# Swapping side chains on a nanobody against an integrase

The nanobody covers a helical face and neighbouring loops on an integrase family protein from Pseudomonadota, where hydrophobic side chains lie among charged ones. All structures and binding effects described here are computed predictions, not laboratory measurements.

Target: MLTDTAIKALKAQKKLYKVSDRDGMYVVVQPSGAIVFRYDYRLNGRRETLTLGRYGPDGLSLARAREKLIDAKRAISEGRSPAQEKQHDKRRLKEAKRFGEFGEKWFQESRMADSTRAMRRSIYERDILPTFRNRLLTEITPDDLRMMCGKVKDRGAPATAVHVRDIVKLIFAFAILYGEKVANPADEVGPASIATFVPKDRSLSPAEMAPRSP

Starting nanobody: QVQLVESGGGLVQAGGSLRLSCAASGSIFSNSLMGWYRQAPGKERELVAAIVSDGLTLYADSVKGRFTISRDNAKNTVYLQMNSLKPEDTAVYYCNFIRNYRRRGTQYIDSYWGKGTPVTVSS

Predicted starting complex, target first:
């Protein structure tokens, strides 16, 4: 079992080497002199390695590394991969982006009929972007979406309000699938809660008009 | 705990079809997001298709018109129908399930991955 004093005394060598702590955690001393906390585990029949962080004043203390190990073991017991979750978090931090950036990428990369794309682009630019363009994904709440849909409904466009909700849902799903660790605010805003009845003059919903591949 | 079991992979000739299945064990929320990713040797894992809880779908441009994702909420199962397969579709295909839930007012997002099912498309 390591102490802070023992870790501070570790010297870099030509090859990296490992020193065990407890409960399966160890440190790796790299040739550069960097000291990194790691934990090896099995999940779903595969071996994985979690890097908990770098030892030092700009990184982790030994005590804090041990706390992170407890959280990692809890995730594993629940069937979750802490290594894969860390990879998704790291991508998110590097690519911390605003809603408008993901909206543009979604329109560029998603397949839809030209008429569906034009309809959705118009709603997006009119009803969604003025409020959401520069918001971080983590800052957009279900209540923000309800308020947006409510304004569209109150101007007499309840079918458009459902399209607003559906567009926001798809943009957030796109971001989540590409590694953003955020809640989708539309998950708590049902289409029926927006519309008062099925419109006889139907604006096509994404489910009804989007040509799906194939 | 949630466990994911993929099936339906294998060897197929170019132009052929396969249907992948992924069954999730354990509890599921109606607002779950399910999808398929793939990873070819030497490449990064990439999104193939996803389906949100109310049936809206997303597809990568590379699989447009050839792949169809669907879900059976009663069985907690997601399917990927792969038609007109090409050698470029050769990869290990991974099922992903994202559970979104609240506990004591806090939002949690948990991501679960299957072990993968290999698909080989011979030319």
């Amino acid at each position: 079992m390591l102490t802070d004093t023992a870790i501070k005394a570790l010297k870099a060598q030509k090859k990296l080497y490992k020193v065990s702590d407890r409960d399966g955690m160890y440190v790796v001393v790299q040739p550069s002199g960097a000291i990194v906390f790691r934990y090896d585990y099995r999940l779903n029949g595969r071996r994985e390695t979690l890097t908990l962080g770098r030892y030092g004043p700009d990184g982790l203390s030994l005590a804090r590394a041990r706390e992170k190990l407890i959280d990692a073991k809890r995730a594993i017991s629940e069937g979750r991969s802490p290594a894969q979750e860390k990879q998704h978090d790291k991508r998110r931090l590097k690519e911390a982006k605003r809603f408008g950036e993901f909206g543009e990428k979604w329109f560029q990369e998603s397949r839809m009929a030209d008429s569906t794309r034009a309809m959705r682009r118009s709603i997006y630019e009119r009803d969604i972007l003025p409020t959401f363009r520069n918001r971080l994904l983590t800052e957009i709440t279900p209540d923000d979406l309800r308020m947006m849909c409510g304004k569209v409904k109150d101007r007499g466009a309840p079918a458009t309000a459902v399209h607003v909700r559906d567009i926001v849902k798809l943009i957030f799903a796109f971001a989540i699938l590409y590694g953003e660790k955020v809640a989708n605010p539309a998950d708590e805003v049902g289409p029926a809660s927006i519309a008062t009845f099925v419109p006889k003059d139907r604006s096509l919903s994404p489910a009804e008009m989007a040509p799906r591949s194939p | 705990q949630v466990q994911l079991v993929e099936s339906g992979g294998g060897l197929v000739q170019a132009g052929g079809s396969l249907r992948l299945s992924c069954a999730a064990s354990g509890s599921i929320f109606s607002n779950s997001l399910m999808g398929w990713y793939r990873q070819a040797p030497g490449k990064e894992r990439e999104l193939v298709a996803a389906i949100v809880s109310d049936g809206l779908t997303l597809y990568a441009d590379s699989v447009k018109g050839r792949f169809t994702i669907s879900r059976d909420n009663a069985k907690n199962t997601v399917y990927l129908q792969m038609n007109s397969l090409k050698p470029e579709d050769t990869a290990v295909y991974y099922c992903n399930f994202i559970r979104n839930y609240r506990r004591r007012g806090t939002q949690y997002i948990d991501s679960y991955w299957g072990k993968g099912t290999p698909v080989t498309v011979s030319s």

Numbering is sequential along each chain, not by an antibody scheme. Each round modifies the reference, the best design so far, and only improvements are carried forward.

## Round 1: Tyr59 to lysine, Asn100 to serine

The binder takes lysine in place of Tyr59 in CDR2 and serine in place of Asn100 in CDR3. The tyrosine grazes target Glu109, and the asparagine grazes target Ala183, Asn184 and Asp187.

The variant looks like a better binder in the prediction, and both swaps stay. The pose shifts, Lys59 makes a backbone-to-backbone hydrogen bond with target Arg111, and Ser100 meets Ala183 and hydrogen-bonds to Asp187. Either swap could be responsible.

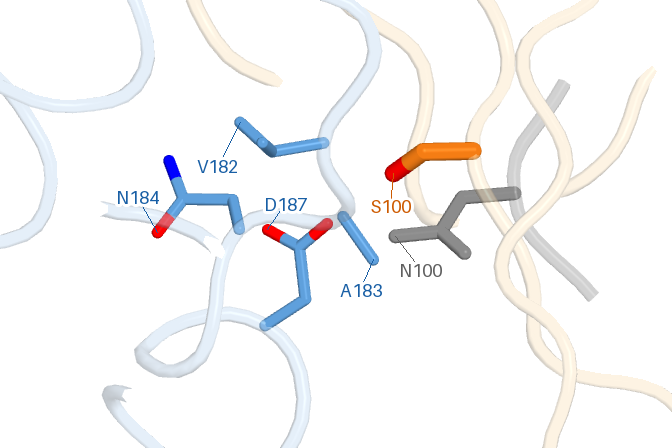
Serine (orange) in place of Asn100 (gray), with target Val182, Ala183, Asn184 and Asp187 (blue). Only one of the repeated predictions is pictured each time, with dashes for its possible hydrogen bonds; the description keeps to bonds found in a majority of the models.

## Round 2: Ser100 to lysine

Lysine in place of Ser100 removes the hydroxyl beside target Ala183 and Asp187. Once it is introduced, the predicted interaction weakens sharply. No reliable pose emerges. Although its charge complements Asp187, lysine is probably too long here.

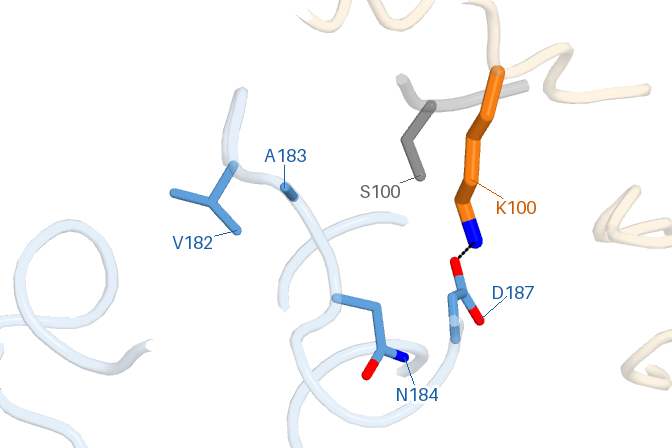
Lysine in place of Ser100, with target Ala183 and Asp187.

## Round 3: Leu33 to serine

Serine goes in place of Leu33, a CDR1 residue resting on target Ala173, Ile176 and Leu177. Engineered into the reference, it greatly loosens modelled binding. The pose becomes uncertain, presumably because a small polar group cannot cover this hydrophobic patch.

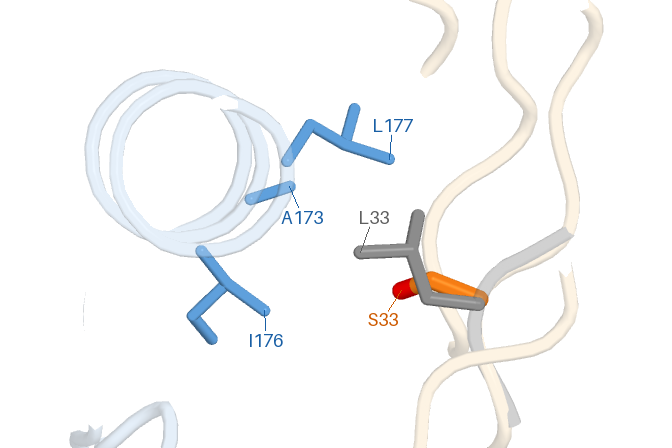
Serine in place of Leu33, overlaid on the earlier pose, with target Ala173, Ile176 and Leu177.

## Round 4: Leu58 to methionine, Tyr108 to glycine

Methionine in place of Leu58 accompanies glycine in place of Tyr108. The CDR2 leucine touches target Trp106, Leu170, Ala173 and Phe174; the CDR3 tyrosine has no steady partner.

The complex is predicted to hold more tightly, and both swaps stay. Met58 lies against target Ala173, Phe174 and Leu177, Gly108 skims target Lys181 and Val182, and binder Arg102 reaches target Ala183. A more adaptable side chain or a freer loop might explain it.

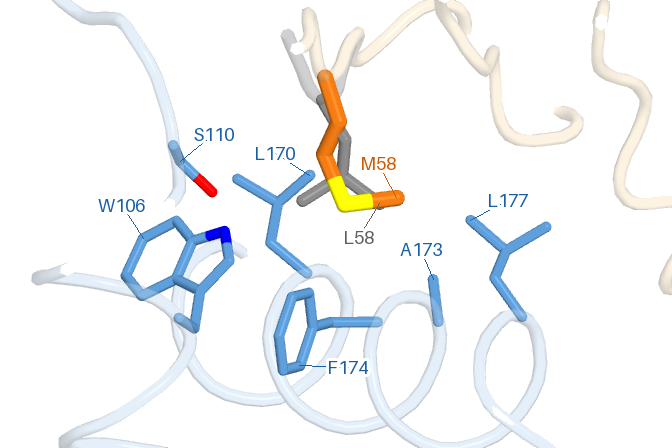
Methionine in place of Leu58, with target Trp106, Leu170, Ala173, Phe174 and Leu177.

## Round 5: Val52 and Gln107 to methionine

Methionine goes in place of both Val52 and Gln107. The CDR2 valine touches target Lys169. The CDR3 glutamine contacts target Thr138, Val182 and Ala183, hydrogen-bonding to the Thr138 and Ala183 backbones.

This variant looks like a worse binder in the model. Met52 adds target Leu170 and Ala173, Met107 touches target Ala183 and Glu188, and binder Arg102 trades Ala183 for a Glu188 salt bridge. Losing glutamine's hydrogen bonds may outweigh these gains.

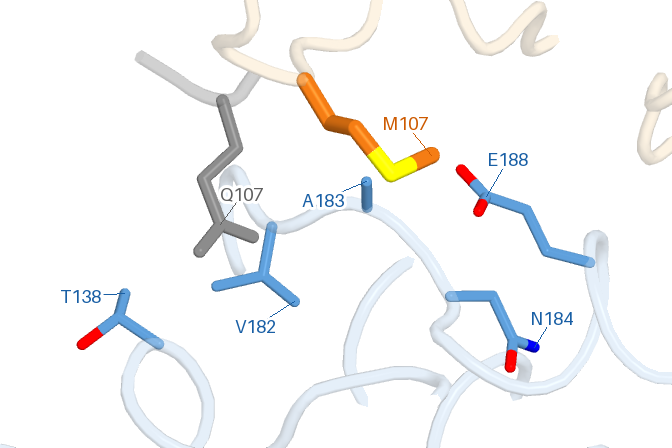
Methionine in place of Gln107, with target Thr138, Ala183 and Glu188.

## Round 6: Leu56 to isoleucine

Isoleucine in place of Leu56 reshapes a CDR2 contact with target Asp166 and Leu170. With it, the computed interaction weakens. Ile56 keeps only Leu170, and binder Val52 loses target Lys169, though binder Arg102 pairs with target Glu188. Branching nearer the backbone probably fits less well.

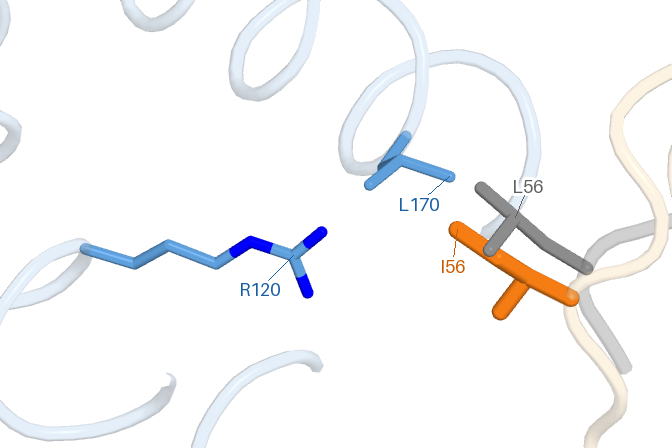
Isoleucine in place of Leu56, old binder overlaid on the new pose, with target Arg120 and Leu170.

## Round 7: Tyr101 to valine

Valine goes in place of Tyr101, which brushes target Ala183 from CDR3. The swap loosens predicted binding. Val101 has no steady contact, binder Arg102 loses Ala183, and binder Gln107 loses target Val182 and its hydrogen bond to target Thr138. The tyrosine may brace the loop.

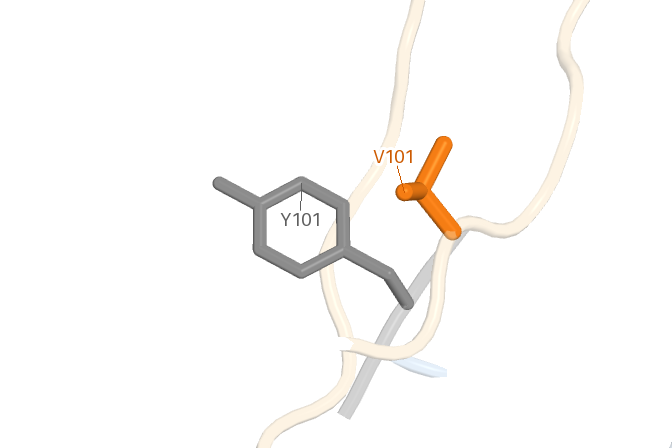
Valine in place of Tyr101, with no target residue close enough to draw.

## Round 8: Met34 to isoleucine, Ile109 to threonine

Isoleucine in place of Met34 accompanies threonine in place of Ile109. The CDR1 methionine has no steady target contact; the CDR3 isoleucine touches target Lys181.

The variant is expected to bind more tightly and becomes the reference. Neither position changes partners, but binder Ile98 gains target Leu177. Either swap might cause this repacking.

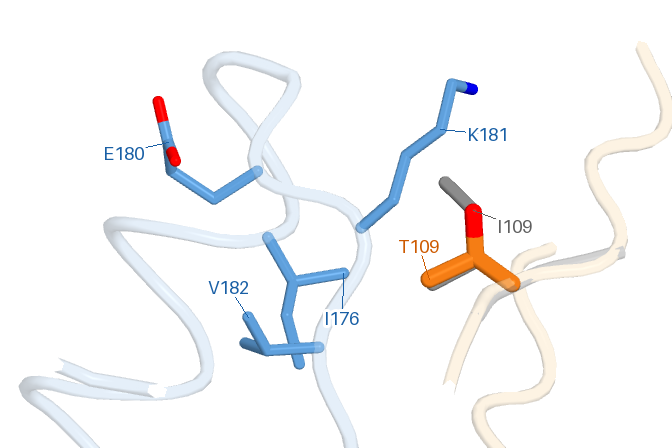
Threonine in place of Ile109, with target Ile176, Glu180, Lys181 and Val182.

## Round 9: Lys59 to glutamate

Glutamate in place of Lys59 reverses a charge where the binder's backbone bonds to that of target Arg111. The modelled binder looks neither better nor worse, so lysine stays. The bond survives, suggesting that the main chain matters more than the charge.

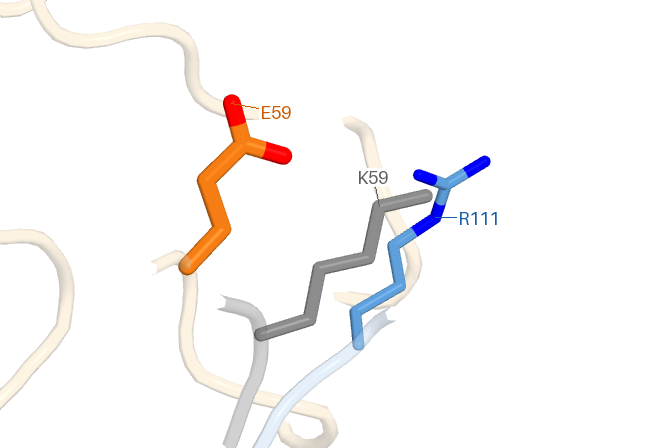
Glutamate in place of Lys59, with target Arg111.

## Round 10: Val52 to glutamine, Thr109 to valine

Glutamine in place of Val52 and valine in place of Thr109 alter the residues touching target Lys169 and Lys181, respectively. Once both are in, the predicted interaction weakens. Both contacts persist and Gln52 adds target Ala173, so the contacts leave the loss unexplained.

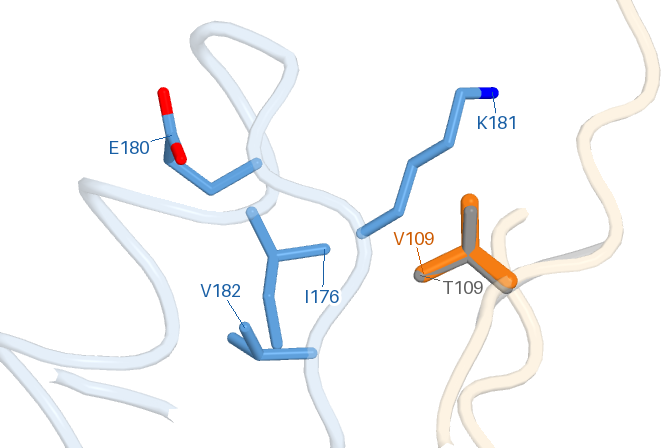
Valine in place of Thr109, with target Ile176 and Lys181.

## Round 11: Leu33 to phenylalanine, Gly108 to tyrosine

Phenylalanine goes in place of Leu33, which covers target Ala173, Ile176 and Leu177, and tyrosine in place of Gly108, which skims target Lys181 and Val182. Together they severely loosen computed binding.

Phe33 misses Leu177, Tyr108 finds no steady partner, and binder Asp54 loses its salt bridges to target Arg165 and Lys169, despite extra packing elsewhere in CDR2. Either ring might push the binder out of register.

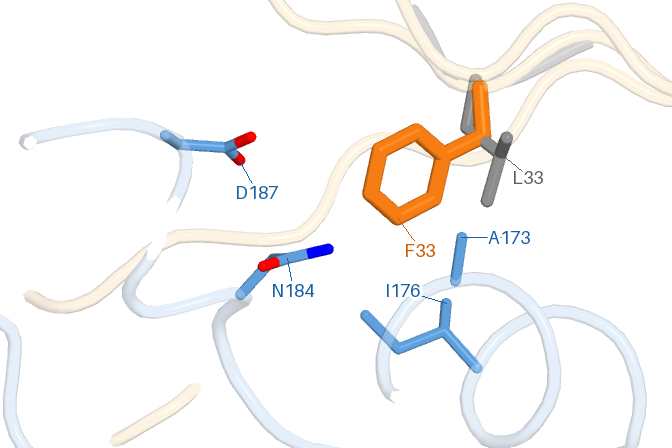
Phenylalanine in place of Leu33, old binder overlaid on the new pose, with target Ala173 and Ile176.

## Round 12: Thr57 to asparagine

Asparagine goes in place of Thr57, which grazes target Leu170 from CDR2. The complex is predicted to hold about as tightly, and threonine stays. Some surrounding contacts shift, but Asn57 remains peripheral, which probably explains the tolerance.

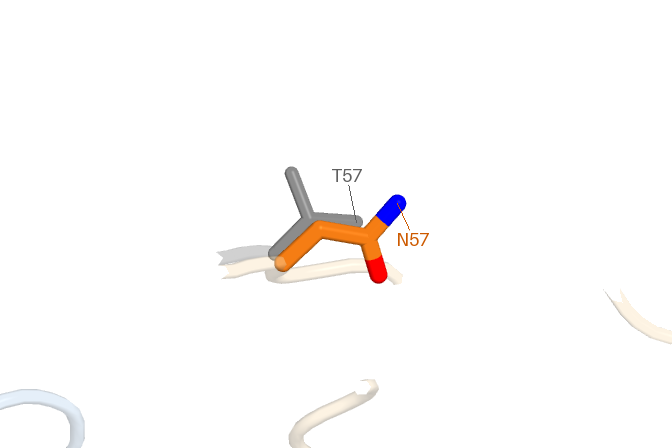
Asparagine in place of Thr57, with no target residue close enough to draw.

## Round 13: Ser53 to asparagine, Ile98 to valine

Asparagine in place of Ser53 comes with valine in place of Ile98. The CDR2 serine brushes target Lys169; the CDR3 isoleucine rests on target Ile176 and Leu177.

The variant looks comparable in the prediction, and the reference stands. Asn53 hydrogen-bonds to Lys169, while binder Val98 and Ala50 lose Leu177. Gain and loss may cancel.

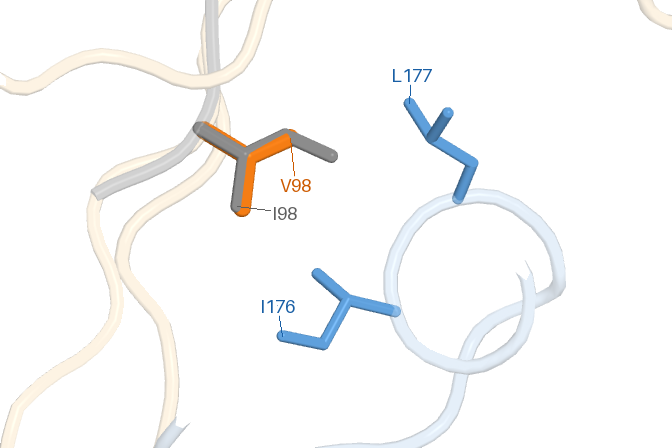
Valine in place of Ile98, with target Ile176 and Leu177.

## Round 14: Val52 to threonine

Threonine in place of Val52 exchanges a methyl for a hydroxyl beside target Lys169. Once it is introduced, the modelled interaction strengthens, and the swap stays.

Thr52 keeps Lys169, which binder Leu56 now touches too. A compact polar group plausibly suits this charged neighbour. The longer methionine and glutamine appeared in poorer variants, though never alone.

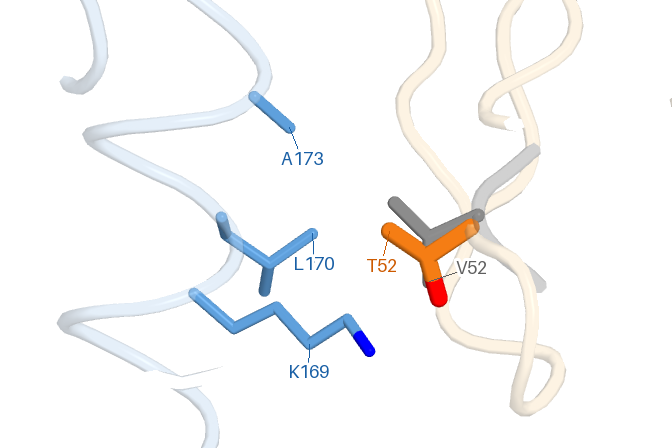
Threonine in place of Val52, with target Lys169, Leu170 and Ala173.

## Round 15: Leu56 to tyrosine

Tyrosine goes in place of Leu56, now against target Asp166, Lys169 and Leu170. Built into the reference, it greatly loosens predicted binding. Tyr56 hydrogen-bonds to Asp166 but leaves Leu170, and binder Ser53 loses its bond to Lys169. As with isoleucine, a shape mismatch seems likely.

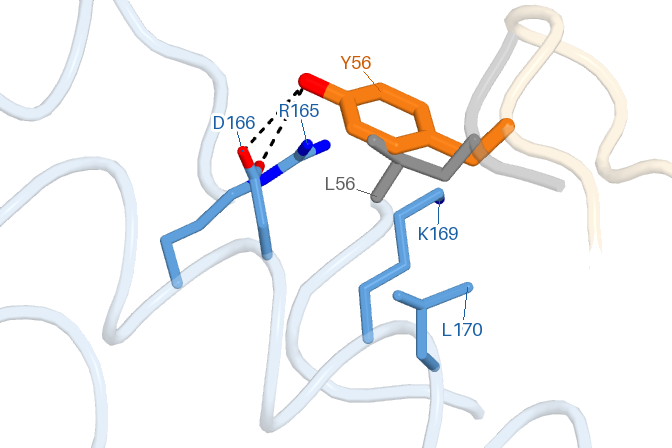
Tyrosine in place of Leu56, with target Asp166, Lys169 and Leu170.

## Round 16: Gly108 to asparagine

Asparagine goes in place of Gly108, which lightly touches target Lys181 and Val182. The variant is expected to bind about as tightly, so glycine stays. Those contacts remain faint, and binder Gln107 loses its packing against target Thr138. A modest side chain apparently fits.

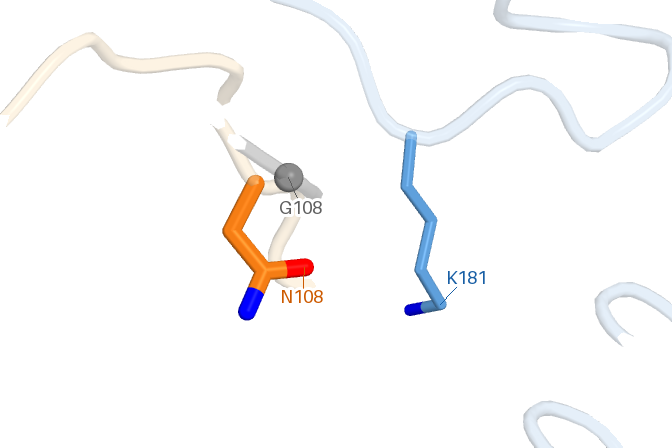
Asparagine in place of Gly108, old binder overlaid on the new pose, with target Lys181.

## Round 17: Leu56 to tyrosine, Gly108 to glutamate

Tyrosine in place of Leu56 is paired with glutamate in place of Gly108. The leucine contacts target Asp166, Lys169 and Leu170; the glycine grazes target Lys181 and Val182.

The modelled binder looks far worse. Glu108 has no steady partner, and although binder Ser100 gains a bond to the Val182 backbone, the losses of round 15 recur. Tyrosine alone could account for this.

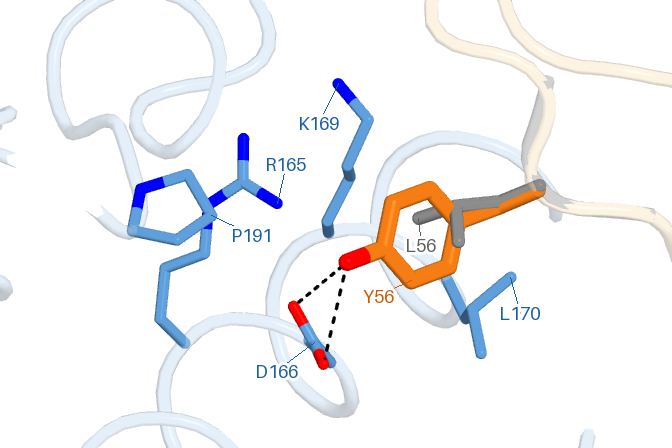
Tyrosine in place of Leu56, old binder overlaid on the new pose, with target Asp166, Lys169 and Leu170.

## The swaps carried forward

The best design comes from round 14 and carries Ile34, Thr52, Met58, Lys59, Ser100, Gly108 and Thr109. It is predicted to bind far better than the start, with a confidently modelled interface.

Final nanobody: QVQLVESGGGLVQAGGSLRLSCAASGSIFSNSLIGWYRQAPGKERELVAAITSDGLTMKADSVKGRFTISRDNAKNTVYLQMNSLKPEDTAVYYCNFIRSYRRRGTQGTDSYWGKGTPVTVSS

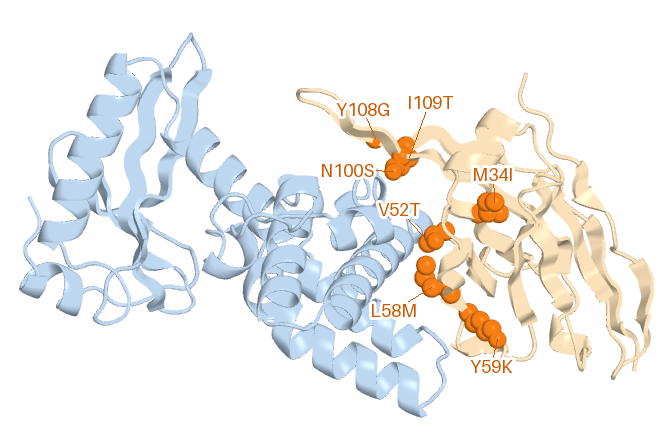
The final complex, target pale blue and binder pale orange, with changed side chains as orange spheres.

## What this target wants

The predictions favor aliphatic cover for the target's hydrophobic helix. Binder Leu33 and Ile98 sit over target Ile176 and Leu177, and binder Met58 over target Leu170, Ala173 and Phe174. Framework Tyr37 and Leu47 also enclose Leu177.

At the charged edge, they favor compact, polar Thr52 and the shape of Leu56 on the binder, with Asp54 pairing with target Arg165 and Lys169. Elsewhere, hydrogen bonds run from small Ser100 to target Asp187, from Gln107 to the target's backbone, and from the main chain of position 59 to target Arg111.

They argue against serine at binder position 33, lysine at 100, valine at 101, and isoleucine or tyrosine at 56. Long side chains at 52, methionine at 107 and rings at 33 or 108 are also suspect, though that evidence comes only from paired swaps.